A binder at this site on Paenibacillus precorrin-2 dehydrogenase has to cover nonpolar helical side chains while accommodating the acidic residues, arginines and exposed loop backbone around them. The binder here is a nanobody.

Target sequence: MEKNASNGYYPVALKMAGKRCLVAGGGKVAERKLMGLLEAGADRVVLISPAVTEAIQKLSDIGAIEWLPRACSVKSDLSGAWLVIAATNDRELNAAIAEEAERLGILSNIADDYERGSFITPSVIRKGRLLISVTATGASPVFAKAVSRELESRYGQRYADALERLNELRRLAQEKIEDRMLKEKVLRLAADECLTMKHSMGHAEDWLHRLIDRTKGGLQDEQQQQ

Starting nanobody: QLQLQESGPGLVKPSETLSLTCTVSGGSINMPVFIWGWIRQPPGKGLEWIGHILHNGITDYNPSLENRVTISVDTSKNQFSLKLSSVTAADTAVYYCARGLRKRSPLTFGDVRGQGTLVTVSS

A model of the two together, with the target as the first chain:
Amino acid sequence: MEKNASNGYYPVALKMAGKRCLVAGGGKVAERKLMGLLEAGADRVVLISPAVTEAIQKLSDIGAIEWLPRACSVKSDLSGAWLVIAATNDRELNAAIAEEAERLGILSNIADDYERGSFITPSVIRKGRLLISVTATGASPVFAKAVSRELESRYGQRYADALERLNELRRLAQEKIEDRMLKEKVLRLAADECLTMKHSMGHAEDWLHRLIDRTKGGLQDEQQQQ
Amino acid sequence: QLQLQESGPGLVKPSETLSLTCTVSGGSINMPVFIWGWIRQPPGKGLEWIGHILHNGITDYNPSLENRVTISVDTSKNQFSLKLSSVTAADTAVYYCARGLRKRSPLTFGDVRGQGTLVTVSS
């Protein structure tokens, strides 16, 4: 039996809203994978398992997911899914899900087999709109987790706060600045201020006006130096 | 028993900032499936969605108000807040905080709502 020499991985951030996601399994592994999908904004999740954890039951009760209290049927349950996570305690069922998902062209993650399926889930750090993911591509989960913990320690809550402010500023700039070149320079200056100054900027509209003034002052100074 | 309770001044002067806090009890605000938001009802009018925030601080605001609105969350205190700047008499309303499911945004009719607090903008 010959293994592929290596698999390539194309790192992506997927928009999860509107995508039909299937989770096979209801144990702690399935719960962890489910929570990852929900954190990412998945809003069309069906979980199929004879039994579930208390946390999964509560999510079903409030309507965050749909729980089907039965074993997954490989031939009938995958149809129409955009992705599937196989996280049952039955290794043969998980393998059958992987095989059927590949046949149907459905994205698949197999919790107990890194080599099967079509995608992997990296270690993830979320600080508001800042998303950092780390994978060692299966070489060392322990190493990947260590790198992730270092990054989480380094990138604290102030980055989340800064990105909310930058998002608000970008919206205002798109509304109020017609000159594409000026808008780009203003947004670059705003990001630089957040990365270097580490202090509150006040209301977003006042901040925008100050950035415009600084950008125009800088352009004038550059022209005078010719 | 999840309960939401609004608090803050009931009278705000024109041009100043309206500030309200919602205290959440009987449940945790730190859950990815929920949104936490503010709705208001001006006298004699229907409900108006102001905006909402996720547990991780990501916000979404009503476009008609977004230049004046800031919503914040403090998961350690199980609270979230509203600031509405540059108020006028048109901002007089009963203000409600509410919880909804993230997948059913925007939060017009949330599954849990506070009792509401009247805020009057007057000199």

All structures and outcomes are computed, and no affinity is measured. Numbering runs sequentially along each chain rather than by an antibody scheme. Initially, CDR1 lies against target M35, L38, E39, L59, I62 and A64, with CDR3 alongside. CDR2 reaches target E39, G128, R129 and E164, and the framework meets target R171. Each round is compared with the best design so far, the parent sequence.

## Round 1: H55R+T59E

The predicted effect of H55R+T59E on binding is a large reduction. In the parent's CDR2, H55 hydrogen-bonds to target E39, and T59 to target R129 and E164. The variant cannot be placed reliably. Glutamate may be repelled by target E164, or arginine may not fit the histidine's space. Neither swap is kept.

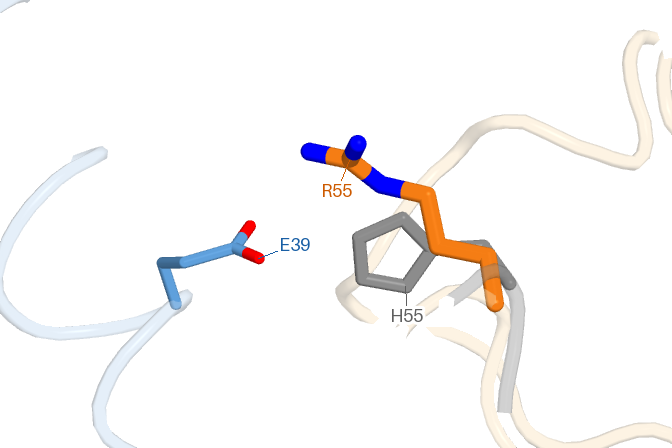
H55R is overlaid on the parent's pose near target E39, with the old side chain gray, the new one orange and the target blue. These views use one predicted model apiece and draw its polar contacts as dashes; the text counts only contacts that most of the models share.

## Round 2: N56T+K103I

The N56T+K103I variant, modelled with the target, is seemingly a far weaker binder and has no dependable pose. N56 in CDR2 only grazes target E39 and G128, whereas K103 in CDR3 rests against target D43 and hydrogen-bonds to the target G63 backbone. Losing the lysine's amine is a plausible cause, although threonine may contribute.

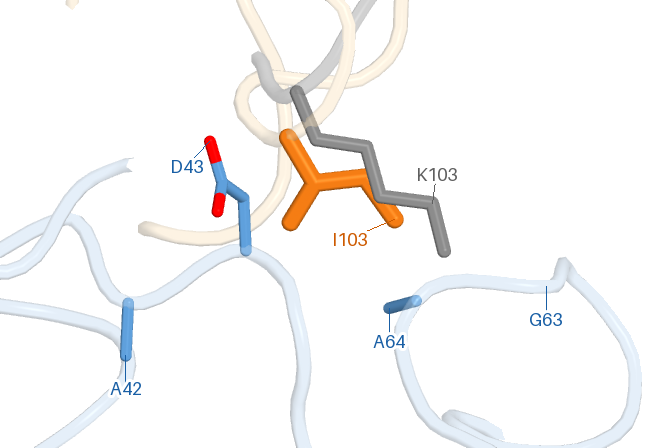
K103I is overlaid on the parent's pose beside target D43, G63 and A64.

## Round 3: T59R

In the presence of T59R, predicted binding appears enhanced. This CDR2 position keeps its backbone hydrogen bond with target R129. In place of threonine's hydrogen bond to target E164, arginine lies along that residue, makes a backbone hydrogen bond with it and adds a salt bridge to target E168. A long, positive side chain probably suits this acidic helix. T59R enters the parent sequence.

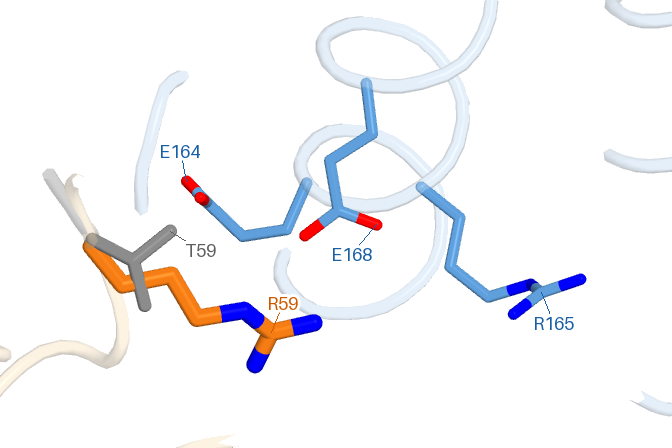
T59R is shown with target E164, R165 and E168.

## Round 4: R59K

If R59K is introduced, the computed verdict for binding is impairment. Lysine preserves the contacts with target R129 and E164 but loses the salt bridge to E168. Charge alone seems insufficient, perhaps because arginine's longer reach and broader guanidinium group offer more ways to meet carboxylates. R59 stays.

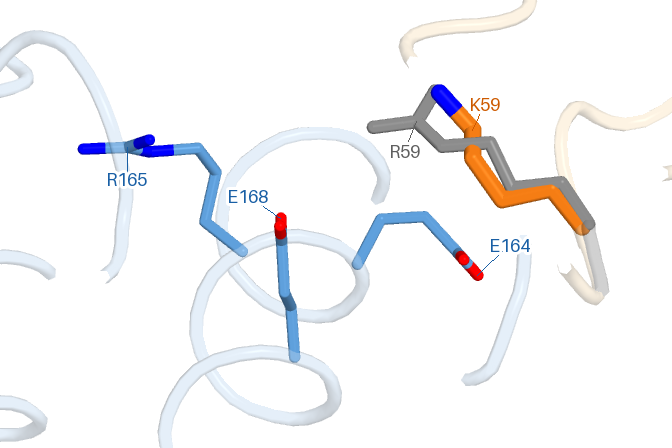
R59K is shown beside target E164, R165 and E168.

## Round 5: P32A

The effect of P32A on predicted binding, judged against the parent sequence, is a large reduction. P32 in CDR1 sits against target M35, L38 and E39, and with alanine no reliable complex emerges. Proline probably supplies both a nonpolar contact surface and a restraint on the loop's shape.

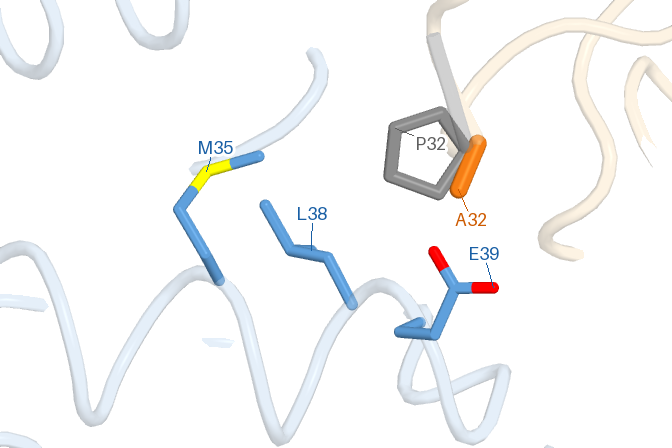
P32A is overlaid on the parent's pose against target M35, L38 and E39.

## Round 6: V33I+R59L

The modelled V33I+R59L variant is seemingly a much weaker binder, and its placement is uncertain. V33 in CDR1 nestles among target L38, L59 and A64, where isoleucine may be too large. Leucine at binder position 59 also removes the charge that pairs with target E168. Either swap could be responsible.

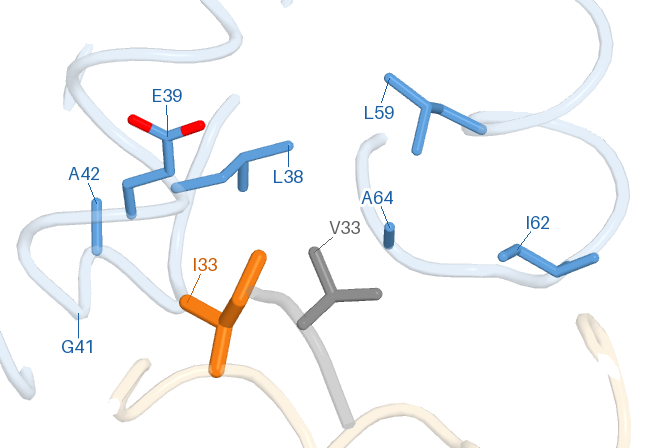
V33I is shown among target L38, L59, I62 and A64.

## Round 7: R59H+R104D

With R59H+R104D, predicted binding appears greatly diminished, and no trustworthy pose remains. Histidine is shorter than R59 and mostly neutral, so it is probably a poor partner for target E164 and E168. R104 in CDR3 has no lasting target contact, but reversing its charge may also matter near an acidic surface.

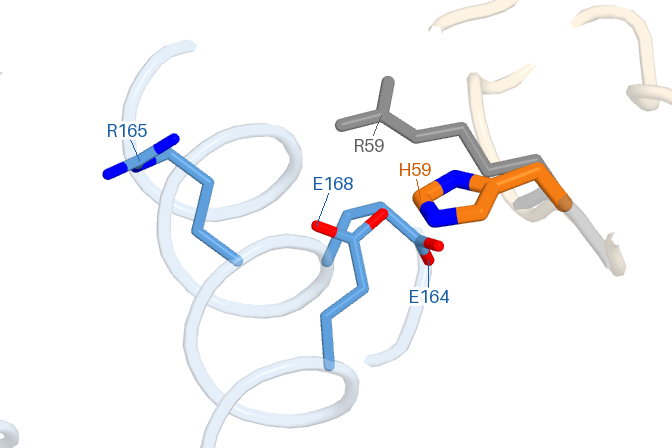
R59H is overlaid on the parent's pose near target E164, R165 and E168.

## Round 8: R102S

If R102S is introduced, the predicted verdict is severe impairment. R102 in CDR3 hydrogen-bonds to the backbone of target L38 and E39, and the serine variant has no well-defined binding mode. Serine is presumably too short to reach those carbonyls.

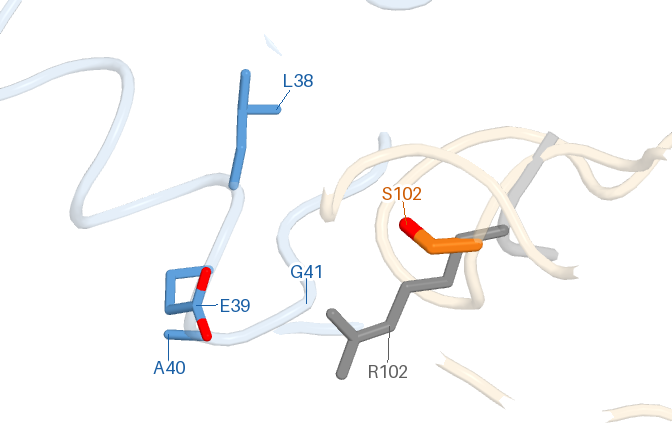
R102S is overlaid on the parent's pose beside target L38, E39, A40 and G41.

## Round 9: I58N

The computed effect of I58N on binding is a large reduction. In CDR2, I58 lies against target G128 and R129, while asparagine covers only G128. Binder N56 trades its packing against target G128 for a backbone-to-backbone hydrogen bond, and binder R59 loses its backbone bond with target E164 and its salt bridge to E168. Position 58 appears to need more nonpolar surface than asparagine offers.

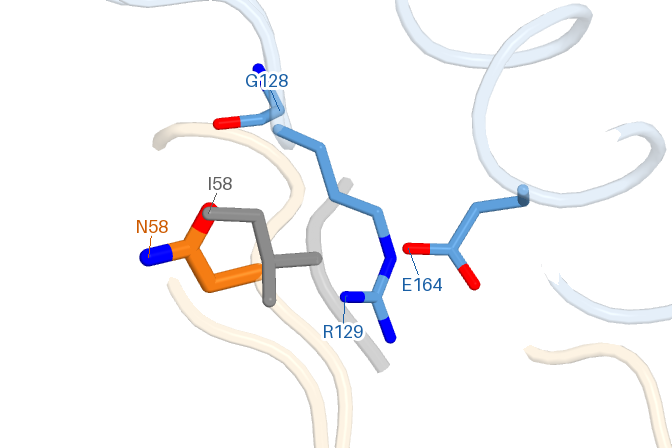
I58N is shown with target G128, R129 and E164.

## Round 10: N56S

The N56S variant, modelled in the complex, is seemingly little different as a binder. Serine only brushes target G128, where asparagine packs, and binder R59 loses its salt bridge to target E168. Neither contact therefore looks essential. The parent sequence retains N56.

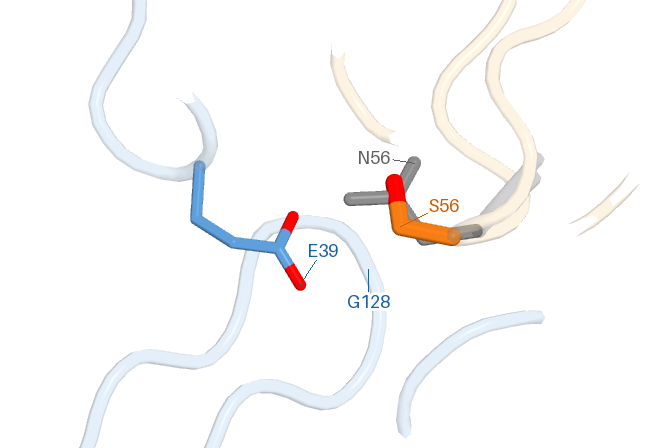
N56S is shown near target E39 and G128.

## Round 11: P32K+L101Y

In the presence of P32K+L101Y, predicted binding appears sharply diminished, with no reliable placement. Lysine puts a flexible, charged chain where proline meets target M35, L38 and E39. L101 in CDR3 only skims target I62, G63 and A64. Given the P32A result, losing proline may be enough, which leaves tyrosine's effect unknown.

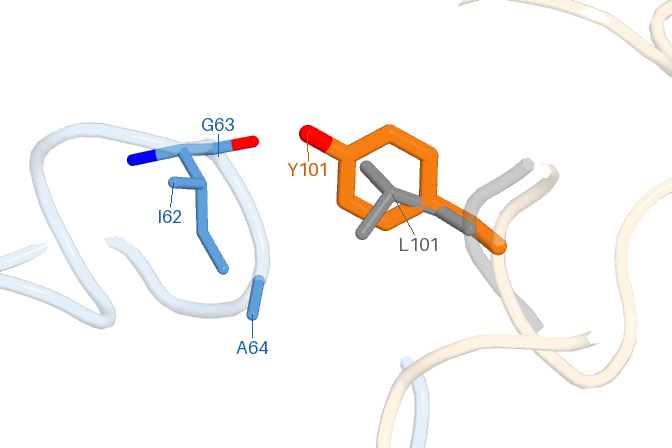
L101Y is overlaid on the parent's pose beside target I62, G63 and A64.

## Round 12: L101E+R104S

If L101E+R104S is introduced, binding is expected to be impaired. Glutamate gives up leucine's light contact with target I62, G63 and A64, and binder position 104 has no persistent contact either way. Binder V33 also loses its packing against target L59, and binder N56 against target G128. A more negative CDR3 may sit poorly here, but the swaps are not separated.

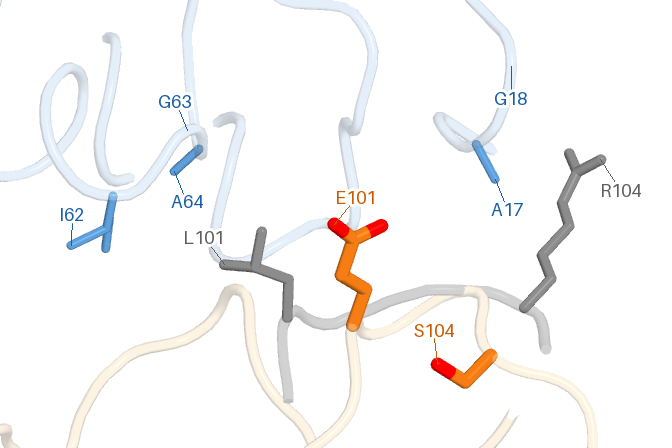
L101E+R104S is shown with target A17, G18, I62, G63 and A64.

## Round 13: W36Y+I58Y

The predicted effect of W36Y+I58Y on binding is an improvement. Y58 covers target G128 and R129 as isoleucine does, while position 36 in CDR1 makes no sustained contact before or after. Binder N56 shifts its packing from target G128 to R126 and gains a backbone-to-backbone hydrogen bond with G128. Binder R59 loses its backbone bond with target E164 and its bridge to E168.

Several of these shifts also accompany I58N, so the ring's continued coverage of target R129 may be the difference, though W36Y could act indirectly. Both swaps join T59R in the parent sequence.

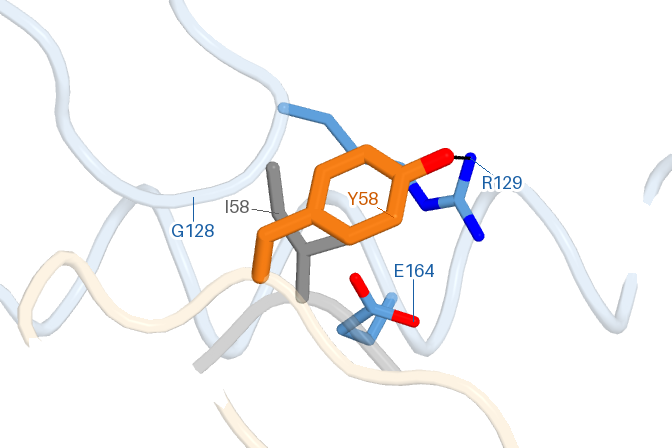
I58Y is shown with target G128, R129 and E164.

## Round 14: F34V+H55Y

The F34V+H55Y variant, modelled with the target, is seemingly a weaker binder. Valine in CDR1 loses the contact that F34 makes with target I62. Tyrosine in CDR2 leans on target E39 without the histidine's hydrogen bond. Either loss could explain the decline.

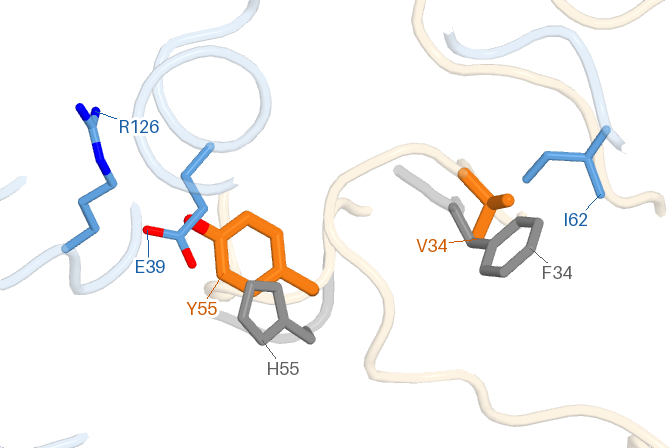
F34V+H55Y is shown with target E39, I62 and R126.

## Round 15: V33L+H55K

With V33L+H55K, computed binding appears much diminished, and the complex is poorly defined. Leucine may crowd the space among target L38, L59 and A64. Lysine complements the charge of target E39 but may miss the histidine's hydrogen-bond geometry. Their separate effects are unknown.

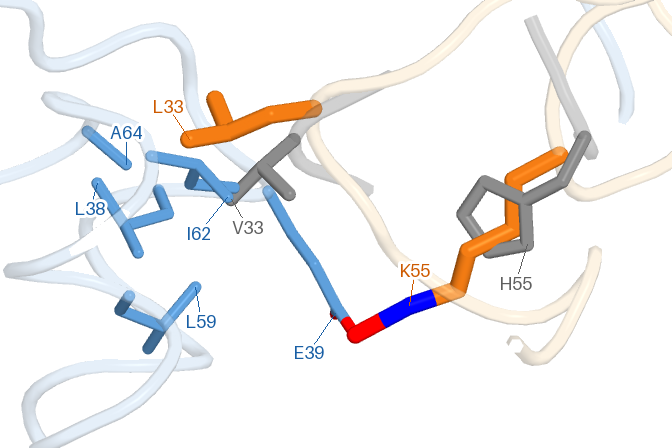
V33L+H55K is shown with target L38, E39, L59 and A64.

## Round 16: V33P+G57N

If V33P+G57N is introduced, the predicted verdict is severe impairment, with no convincing pose. Proline may distort CDR1 where valine meets target L38, L59 and A64. G57 in CDR2 lightly touches target G128, Q157 and E164, and there may be too little room for asparagine.

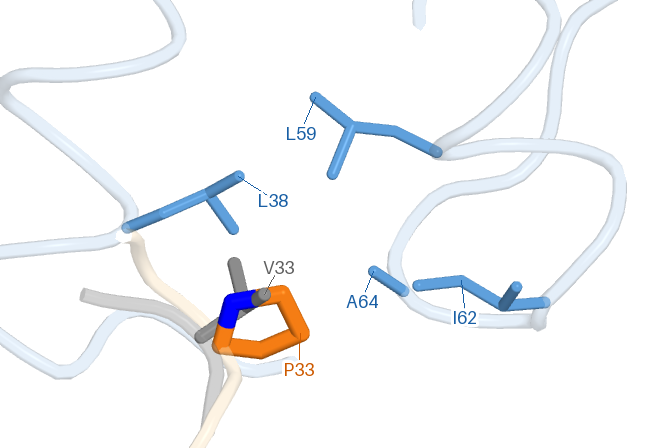
V33P is shown among target L38, L59, I62 and A64.

## Round 17: F34W+G57A

The effect of F34W+G57A on predicted binding is an improvement. W34 keeps the contact with target I62, and A57 grazes target G128, Q157 and now A160 in place of E164. Binder M31 gains packing against target M35, while binder N56 loses its packing against target R126. A broader ring or a stiffer CDR2 may help, but neither swap is tested alone. Both are carried forward.

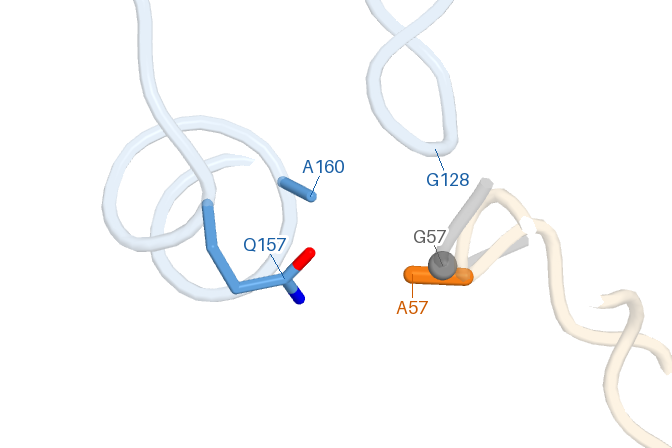
G57A is shown near target G128, Q157 and A160.

## The resulting design

The best design is F34W+W36Y+G57A+I58Y+T59R, whose predicted binding is far better than that of the starting nanobody. Its interface is modelled with confidence.

Final nanobody: QLQLQESGPGLVKPSETLSLTCTVSGGSINMPVWIYGWIRQPPGKGLEWIGHILHNAYRDYNPSLENRVTISVDTSKNQFSLKLSSVTAADTAVYYCARGLRKRSPLTFGDVRGQGTLVTVSS

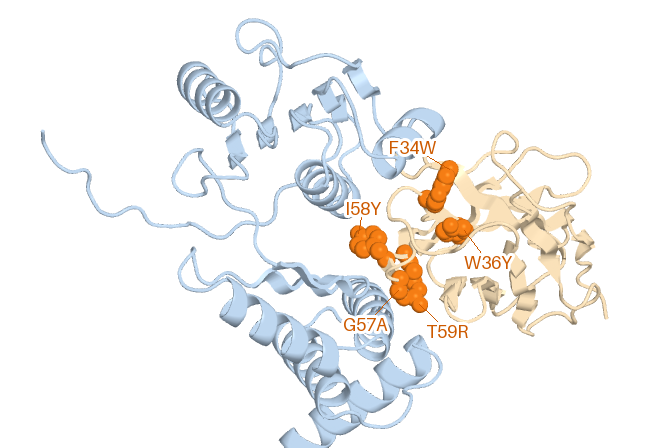
The whole complex is shown with the target pale blue, the binder pale orange and side chains that differ from the start as orange spheres.

## What the target wants from a binder

Against the target's nonpolar patch of M35, L38, L59, I62 and A64, the predictions favor a CDR1 with proline at 32, valine at 33 and a large aromatic at 34, with M31 adding contact. Around that patch they favor hydrogen-bond donors of suitable reach: binder H55 for target E39, R102 for the target L38 and E39 backbone, and K103 for the target G63 backbone. Single swaps support P32 and R102, while the other preferences rest on paired swaps.

In CDR2, the predictions favor a small residue at 57, a nonpolar or aromatic one at 58 over target G128 and R129, and arginine at 59. In the final model, R59 lies against target E164 and pairs with D161 instead of E168, suggesting that access to the acidic helix matters more than any one salt bridge. Framework E66 pairs with target R171 but is untested.

The predictions disfavor removing the proline at binder position 32, shortening R102, placing asparagine at 58 or substituting lysine for R59. More tentatively, they also disfavor replacing V33 or H55 and adding acidic side chains to CDR2 or CDR3.